The target, an Arm DNA-binding domain-containing protein from Sutterella (possibly just one domain of it), had this sequence: MSKNLSTRKIAALRPREKRYTVTDSHGLTLRVYPSGVKSWCLRISYGGRVTDLSLGRWPEVSLMQARQLARRNRQAPEGVDRRRHPLHPCR

The starting binder was a nanobody of 115 residues: QVQLQESGGGLVQPGGSLRLSCAASGSVSSILLTGWYRQPPGKQREWVATITDEDLTYYADSVKGRFAISRDNAKNTVYLQMNDLKPEDTAVYYCNAPTSTSLSWGQGTQVTVSS

Predicted structure:
């Protein structure tokens, strides 16, 4: 529905004692770890199963790059080998 | 819109140094971070370093301690100082400053580290 993240907001996110998640849109989320690491996670469905895929870390992968990766992954469910780099499961 | 132009590449011997520049023009006040990326011959583009508008810096493990990213607000320019260059640093280097509209990459600047 609506996009919740902006580059300014992401830069301002602080680590907490436990990992937490902030949602952007269409299954794209950013996980913020106690270490300060910010990791992109995409929830995707294929074959009736829901899988959470890692898209990399912010700022290595910017918000706009994460959105493009998310769009690309949602559009190619059968023609793309998702078992390869960079699509590791989110933790 | 923001336009970015990379410069400063060249041929250098191992152990040498280069400074790359990423000059921004247009709606530069909308830039909140700038990143350097590189594409080695025959490989995929990879992230190198990022600087935010609050001067927080981030580096890929392969370049930590050798590369330094900085910015000069008066010139709307971000720099990548590359020291102790190695043959594996050979690549076309690109800068990117994400905006609401663009994932465009510039033409890049070639860095070649060779004896």
């Amino acid at each position: 529905m609506s996009k919740n993240l902006s580059t300014r907001k992401i830069a301002a996110l602080r680590p907490r004692e436990k990992r937490y998640t902030v949602t952007d849109s269409h299954g794209l989320t950013l996980r913020v770890y106690p270490s300060g690491v910010k990791s992109w996670c995409l929830r995707i469905s294929y074959g009736g199963r829901v899988t959470d895929l890692s898209l990399g870390r912010w700022p290595e992968v910017s918000l706009m790059q994460a959105r493009q990766l998310a769009r690309r992954n949602r559009q190619a469910p059968e023609g793309v080998d998702r078992r390869r780099h960079p699509l590791h499961p989110c933790r | 819109q923001v336009q970015l132009q990379e410069s400063g590449g060249g041929l250098v011997q191992p152990g040498g140094s280069l400074r790359l520049s990423c000059a921004a023009s247009g709606s530069v006040s909308s830039i909140l971070l700038t990143g350097w990326y590189r594409q080695p011959p025959g490989k995929q583009r990879e992230w190198v370093a990022t600087i935010t508008d609050e001067d927080l810096t981030y580096y890929a493990d392969s370049v930590k301690g050798r590369f330094a990213i900085s910015r000069d607000n008066a010139k709307n320019t971000v720099y990548l100082q590359m020291n102790d260059l190695k043959p594996e640093d050979t690549a076309v280097y690109y800068c990117n400053a994400p905006t609401s509209t663009s994932l465009s990459w510039g033409q890049g600047t070639q860095v070649t580290v060779s004896s």

Residues are numbered sequentially along each chain, not by an antibody scheme. The site on the target combined helical residues (Thr7, Arg8, Ala11, Leu63, Met64, Gln65, Arg67 and Gln68) with loop residues (Trp58, Pro59, Glu60 and Ser62). All structures and outcomes described here were computed, and none was measured in an assay.

In the starting model, the binder's CDR1 laid Leu32 and Leu33 against target Thr7. In CDR2, Asp53 formed a salt bridge with target Arg8, while Thr50 met target Pro59 and Tyr58 covered target Trp58 and Pro59. Framework Trp47 rested on target Glu60, and framework Tyr37 hydrogen-bonded to the Glu60 backbone and to Gln65. CDR3 faced the target helix carrying Met64. Each candidate was built on the best design so far, the template, and compared with it.

The first candidate carried P98E, in CDR3, where the proline had packed against target Met64. Our calculations indicated that the replacement strongly favored complex formation. Glu98 kept the Met64 contact and added hydrogen bonds to target Thr7 and Ser62, although binder Leu103 eased away from target Gln65 and Gln68. Proline has no polar side-chain group, so the likely gain was a carboxylate able to accept hydrogen bonds from the target's hydroxyls. This candidate became the template.

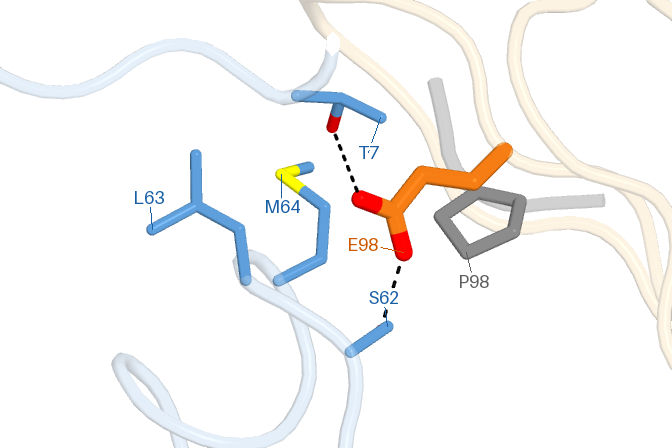
P98E beside target Thr7, Ser62, Leu63 and Met64, with the old side chain in gray, the new one in orange and target residues in blue. The close-ups each come from a single predicted structure, whose polar contacts are dashed; the text goes by what most predictions agree on, which may be fewer bonds.

L103I altered a CDR3 leucine that now only grazed target Met64 and Gln65. With it, the predicted complex was much weaker. Ile103 packed against Met64, but the pose shifted: binder Tyr37 lost its hydrogen bonds to the target's Glu60 backbone and Gln65, and binder Glu98 lost its bond to Thr7. Moving the side-chain branch closer to the backbone may have changed how CDR3 sat, at the expense of those polar contacts.

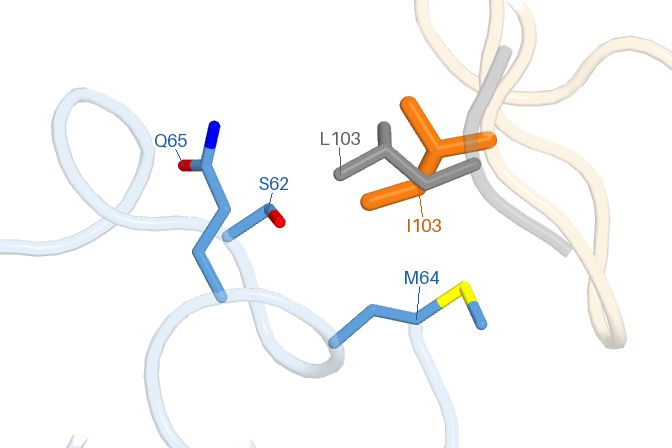
L103I with target Ser62, Met64 and Gln65.

Y58Q replaced the CDR2 tyrosine lying against target Trp58 and Pro59. The binder's predicted affinity fell sharply. No reliable bound arrangement emerged, so there were no new contacts to inspect. An aromatic ring offers a broad, flat face to tryptophan and proline, and a flexible, polar glutamine probably could not stand in for it.

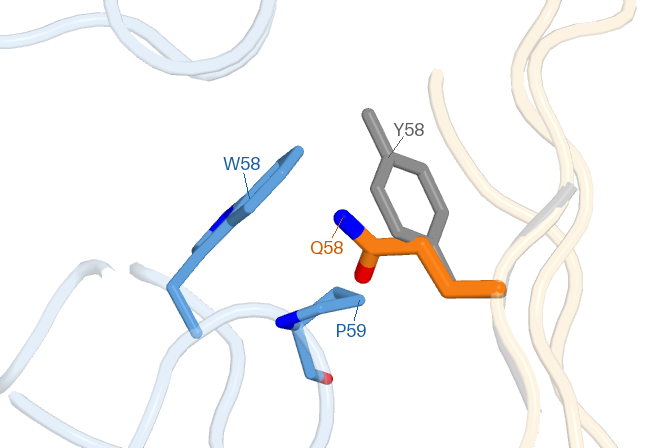
Y58Q, overlaid on the template's pose, with target Trp58 and Pro59.

L103F returned to the CDR3 leucine at the edge of target Met64 and Gln65. This variant's computed affinity was far lower than the template's. Yet Phe103 packed against Met64, Gln65 and Gln68, so the contacts did not explain the loss. Both isoleucine and phenylalanine had made closer contact and fared worse, which suggested that leucine's shape mattered more than added packing.

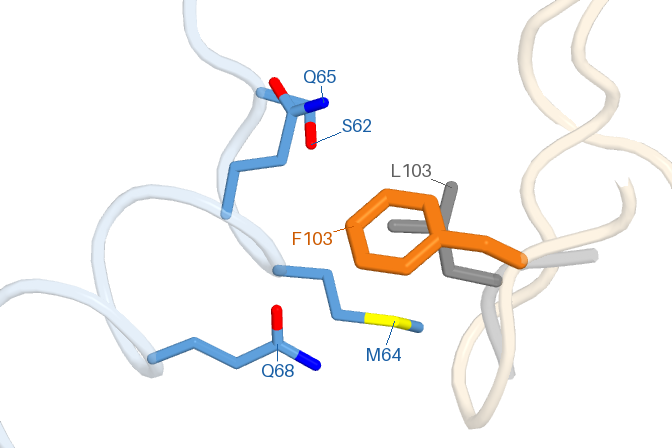
L103F with target Ser62, Met64, Gln65 and Gln68.

S100R put a long, positively charged side chain in place of a CDR3 serine that just brushed target Met64. The binder was predicted to bind much worse, and it could not be placed on the target with confidence. Arginine's bulk may have been hard to accommodate, and its charge may have been unwelcome on a target already rich in basic residues.

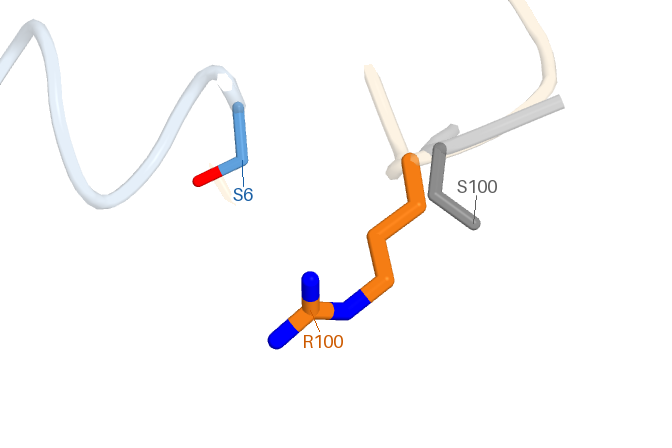
S100R with target Ser6.

S100I tried a branched hydrophobic residue at the same serine, on the fringe of target Met64. The calculations indicated that it strongly disfavored complex formation. Again the bound position was uncertain. Since charged and uncharged replacements had both done badly, the simpler inference was that the loop needed serine's small size or its hydroxyl.

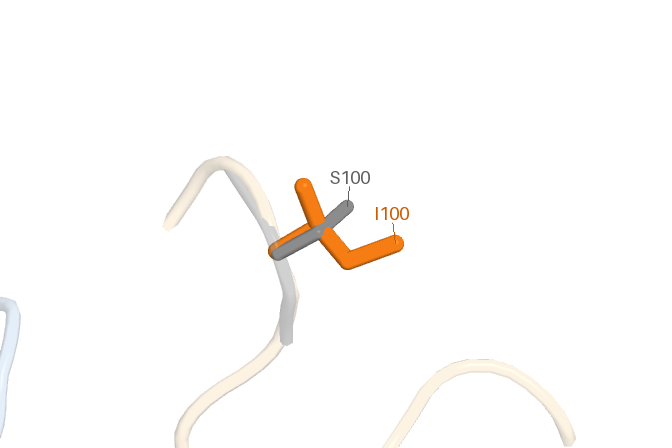
S100I overlaid on the template's pose, with no target residue near enough to be drawn.

T101S removed a methyl group from a CDR3 threonine in slight contact with target Met64. The modelled complex was about as tight as before. Ser101 still skimmed Met64, while binder Leu32 lost a contact with target Arg8 and binder Glu98 lost its hydrogen bond to Thr7. The methyl group seemed dispensable, as did those contacts. The template kept its threonine.

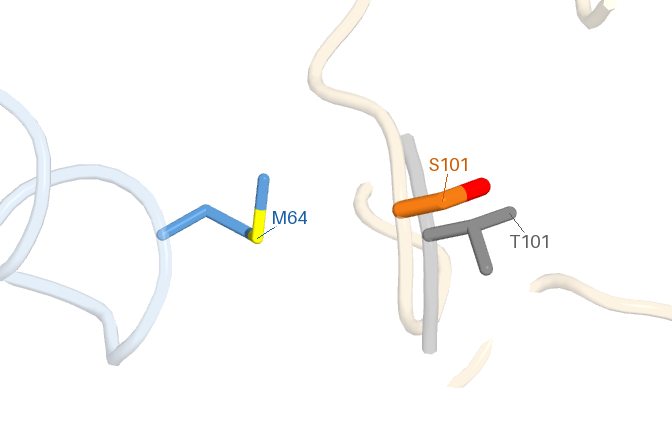
T101S with target Met64.

E98L exchanged the CDR3 glutamate, which hydrogen-bonded to target Thr7 and Ser62 and lay against Met64, for a hydrophobic residue. Predicted affinity dropped steeply, and no dependable pose was found. Leucine could in principle pack against methionine, but like the original proline it has no side-chain hydrogen-bond acceptor. That pointed to the carboxylate as the valuable part of Glu98.

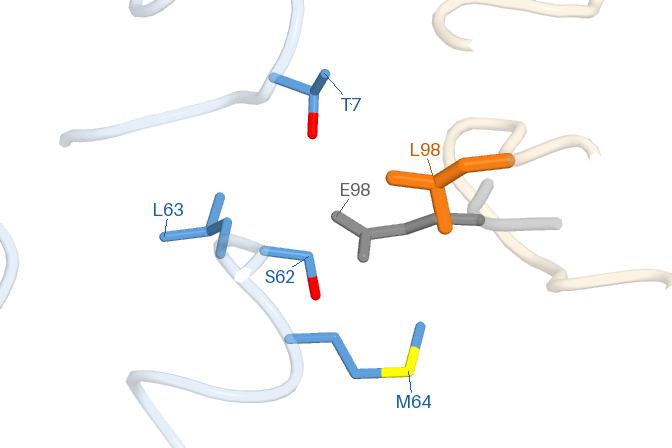
E98L with target Thr7, Ser62, Leu63 and Met64.

S30G removed the side chain of a CDR1 serine that had no lasting contact with the target. Computed affinity was higher for this variant than for the template. Gly30 made no steady contact either. Elsewhere, binder Leu103 regained its packing on target Gln65 and binder Glu98 gave up its hydrogen bond to Thr7. These changes offered no clear explanation, though glycine's backbone freedom may have let CDR1 settle more comfortably. The template now carried P98E+S30G.

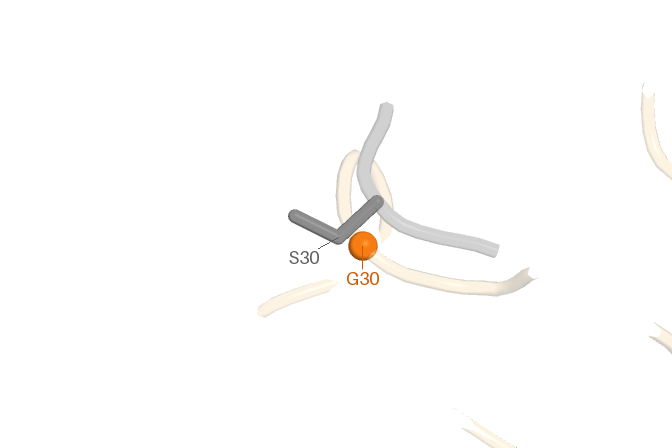
S30G, with no target residue close enough to appear.

T101D introduced a negative charge at the CDR3 threonine that lightly touched target Met64. The binder was expected to bind far worse, and the model gave no trustworthy placement. Serine had been tolerated here, so the position seemed to accept a small neutral hydroxyl but not a carboxylate, perhaps because a charge is costly to desolvate beside methionine.

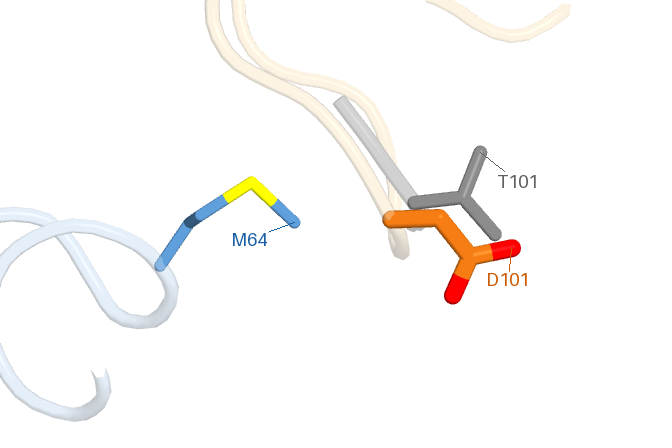
T101D, overlaid on the template's pose, with target Met64.

N96Y enlarged an asparagine at the base of CDR3 that had only marginal contact with target Gln65. Our calculations showed it heavily disfavoring the complex. Tyr96 instead glanced off target Pro59 and made no substantial contact. The ring may have crowded the neighboring binder residues without giving anything in return.

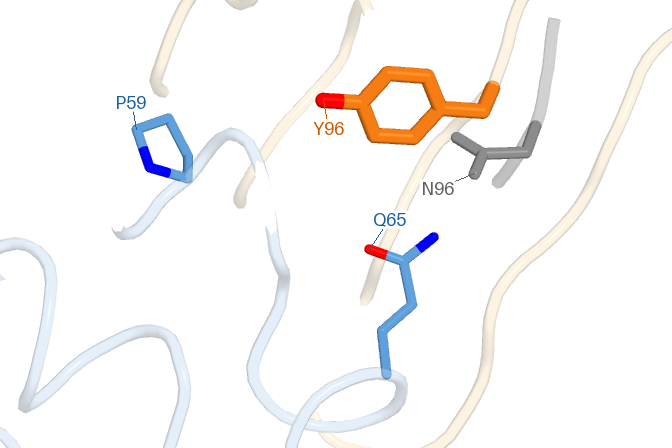
N96Y with target Pro59 and Gln65.

S102Y placed an aromatic ring at another CDR3 serine that scarcely reached target Met64. The predicted complex became much weaker. Tyr102 reached Met64 no better than serine had, so the contacts gave no reason for the decline. A disturbance of the loop's own shape was one possibility.

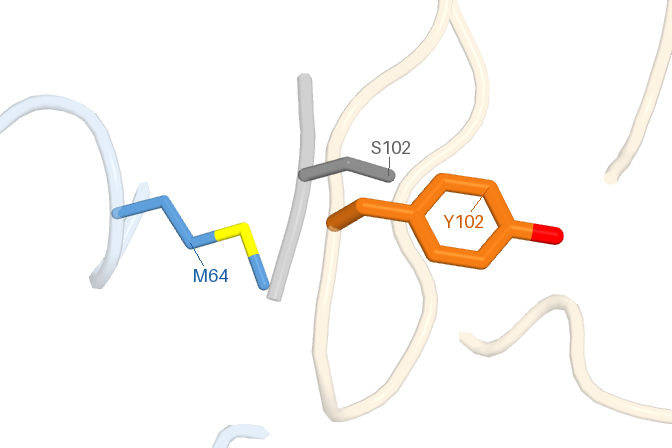
S102Y with target Met64.

D53A removed the CDR2 carboxylate that formed the salt bridge with target Arg8. Predicted affinity was essentially preserved. Ala53 hardly met Arg8, but the adjacent binder residue, Glu54, took over the salt bridge, while binder Leu103 lost its packing on target Gln65. The neighboring acid probably compensated, so the result did not show that Arg8 could go without a partner. Asp53 stayed in the template.

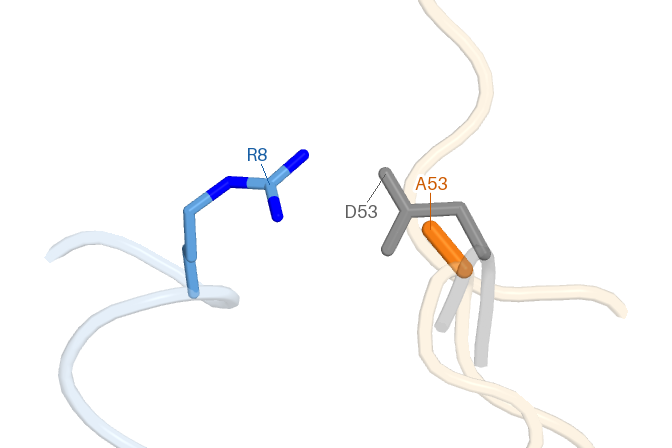
D53A with target Arg8.

S102F revisited the CDR3 serine at the margin of target Met64, this time with a ring lacking a hydroxyl. The variant's computed affinity was far below the template's. Phe102 made only a glancing contact with Met64; binder Glu98 recovered its hydrogen bond to target Thr7, and binder Leu103 came off Gln65. With tyrosine and phenylalanine both costly, the trouble probably lay in the bulky ring or the loss of serine, and not in tyrosine's hydroxyl.

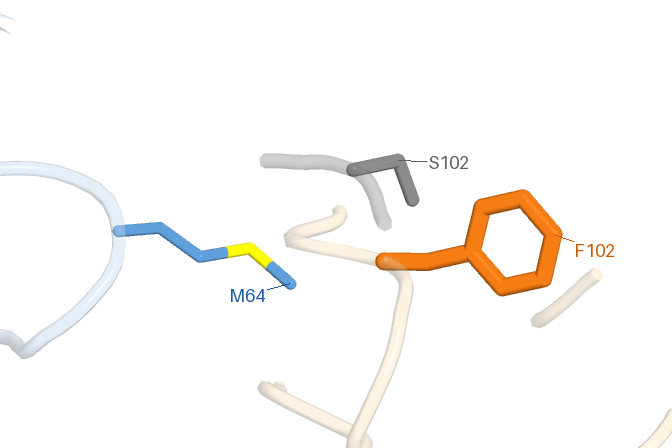
S102F with target Met64.

L32G stripped the side chain from a CDR1 leucine that packed against target Thr7. The binder was predicted to bind better. Gly32 kept only a faint contact with Thr7, binder Glu54 now packed against target Arg8, and binder Leu103 lost its packing on Gln65. Removing the leucine may have relaxed CDR1 or made room for CDR2 to approach Arg8, while binder Leu33 continued to cover Thr7. The template became P98E+S30G+L32G.

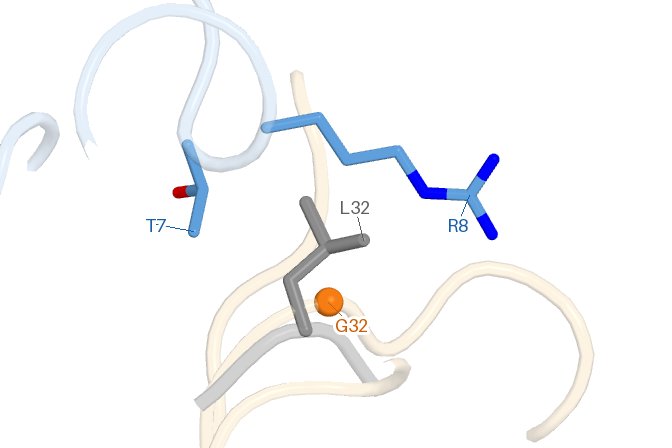
L32G with target Thr7 and Arg8.

E98L was then tried on this template, where the glutamate hydrogen-bonded to target Ser62 and the Met64 backbone and also packed against Met64. The calculations indicated that it strongly disfavored complex formation. As before, no convincing bound arrangement appeared. The glutamate thus mattered even without its bond to Thr7, which suggested that its main job was to engage Ser62 and the adjoining start of the helix.

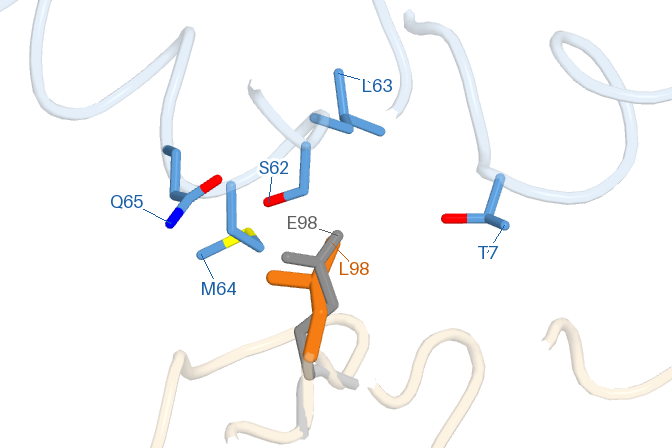
E98L, overlaid on the template's pose, with target Thr7, Ser62, Leu63, Met64 and Gln65.

The best design overall was P98E+S30G+L32G. It was predicted to bind far better than the starting nanobody, and its interface was modelled with confidence. Its sequence was: QVQLQESGGGLVQPGGSLRLSCAASGSVSGIGLTGWYRQPPGKQREWVATITDEDLTYYADSVKGRFAISRDNAKNTVYLQMNDLKPEDTAVYYCNAETSTSLSWGQGTQVTVSS

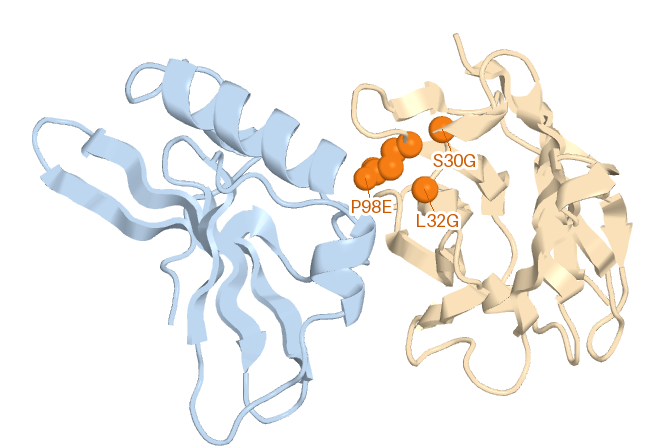
The final complex, with the target in pale blue, the binder in pale orange and the positions changed by P98E+S30G+L32G as orange spheres.

For this target, the predictions favored above all a glutamate at binder position 98, hydrogen-bonding to target Ser62 and the Met64 backbone while packing against Met64. They also favored the aromatic Tyr58 over glutamine against target Trp58 and Pro59. An acid at binder position 53 or 54 paired with target Arg8, and either seemed able to serve. Binder Leu33 on target Thr7, Thr50 on Pro59, Trp47 on Pro59 and Glu60, and Tyr37 bonded to the Glu60 backbone and Gln65 completed the interface, though these were never varied.

Around that core, the predictions favored restraint: glycine at binder positions 30 and 32, asparagine at 96, serine at 100 and 102, threonine or serine at 101, and leucine at 103. They argued against a nonpolar residue at 98, a carboxylate at 101, isoleucine or phenylalanine at 103, and bulky side chains at 96, 100 or 102. Every larger hydrophobic residue tried around target Met64 lowered the predicted affinity, whereas the greatest gain came from a polar group placed where the target could hydrogen-bond to it.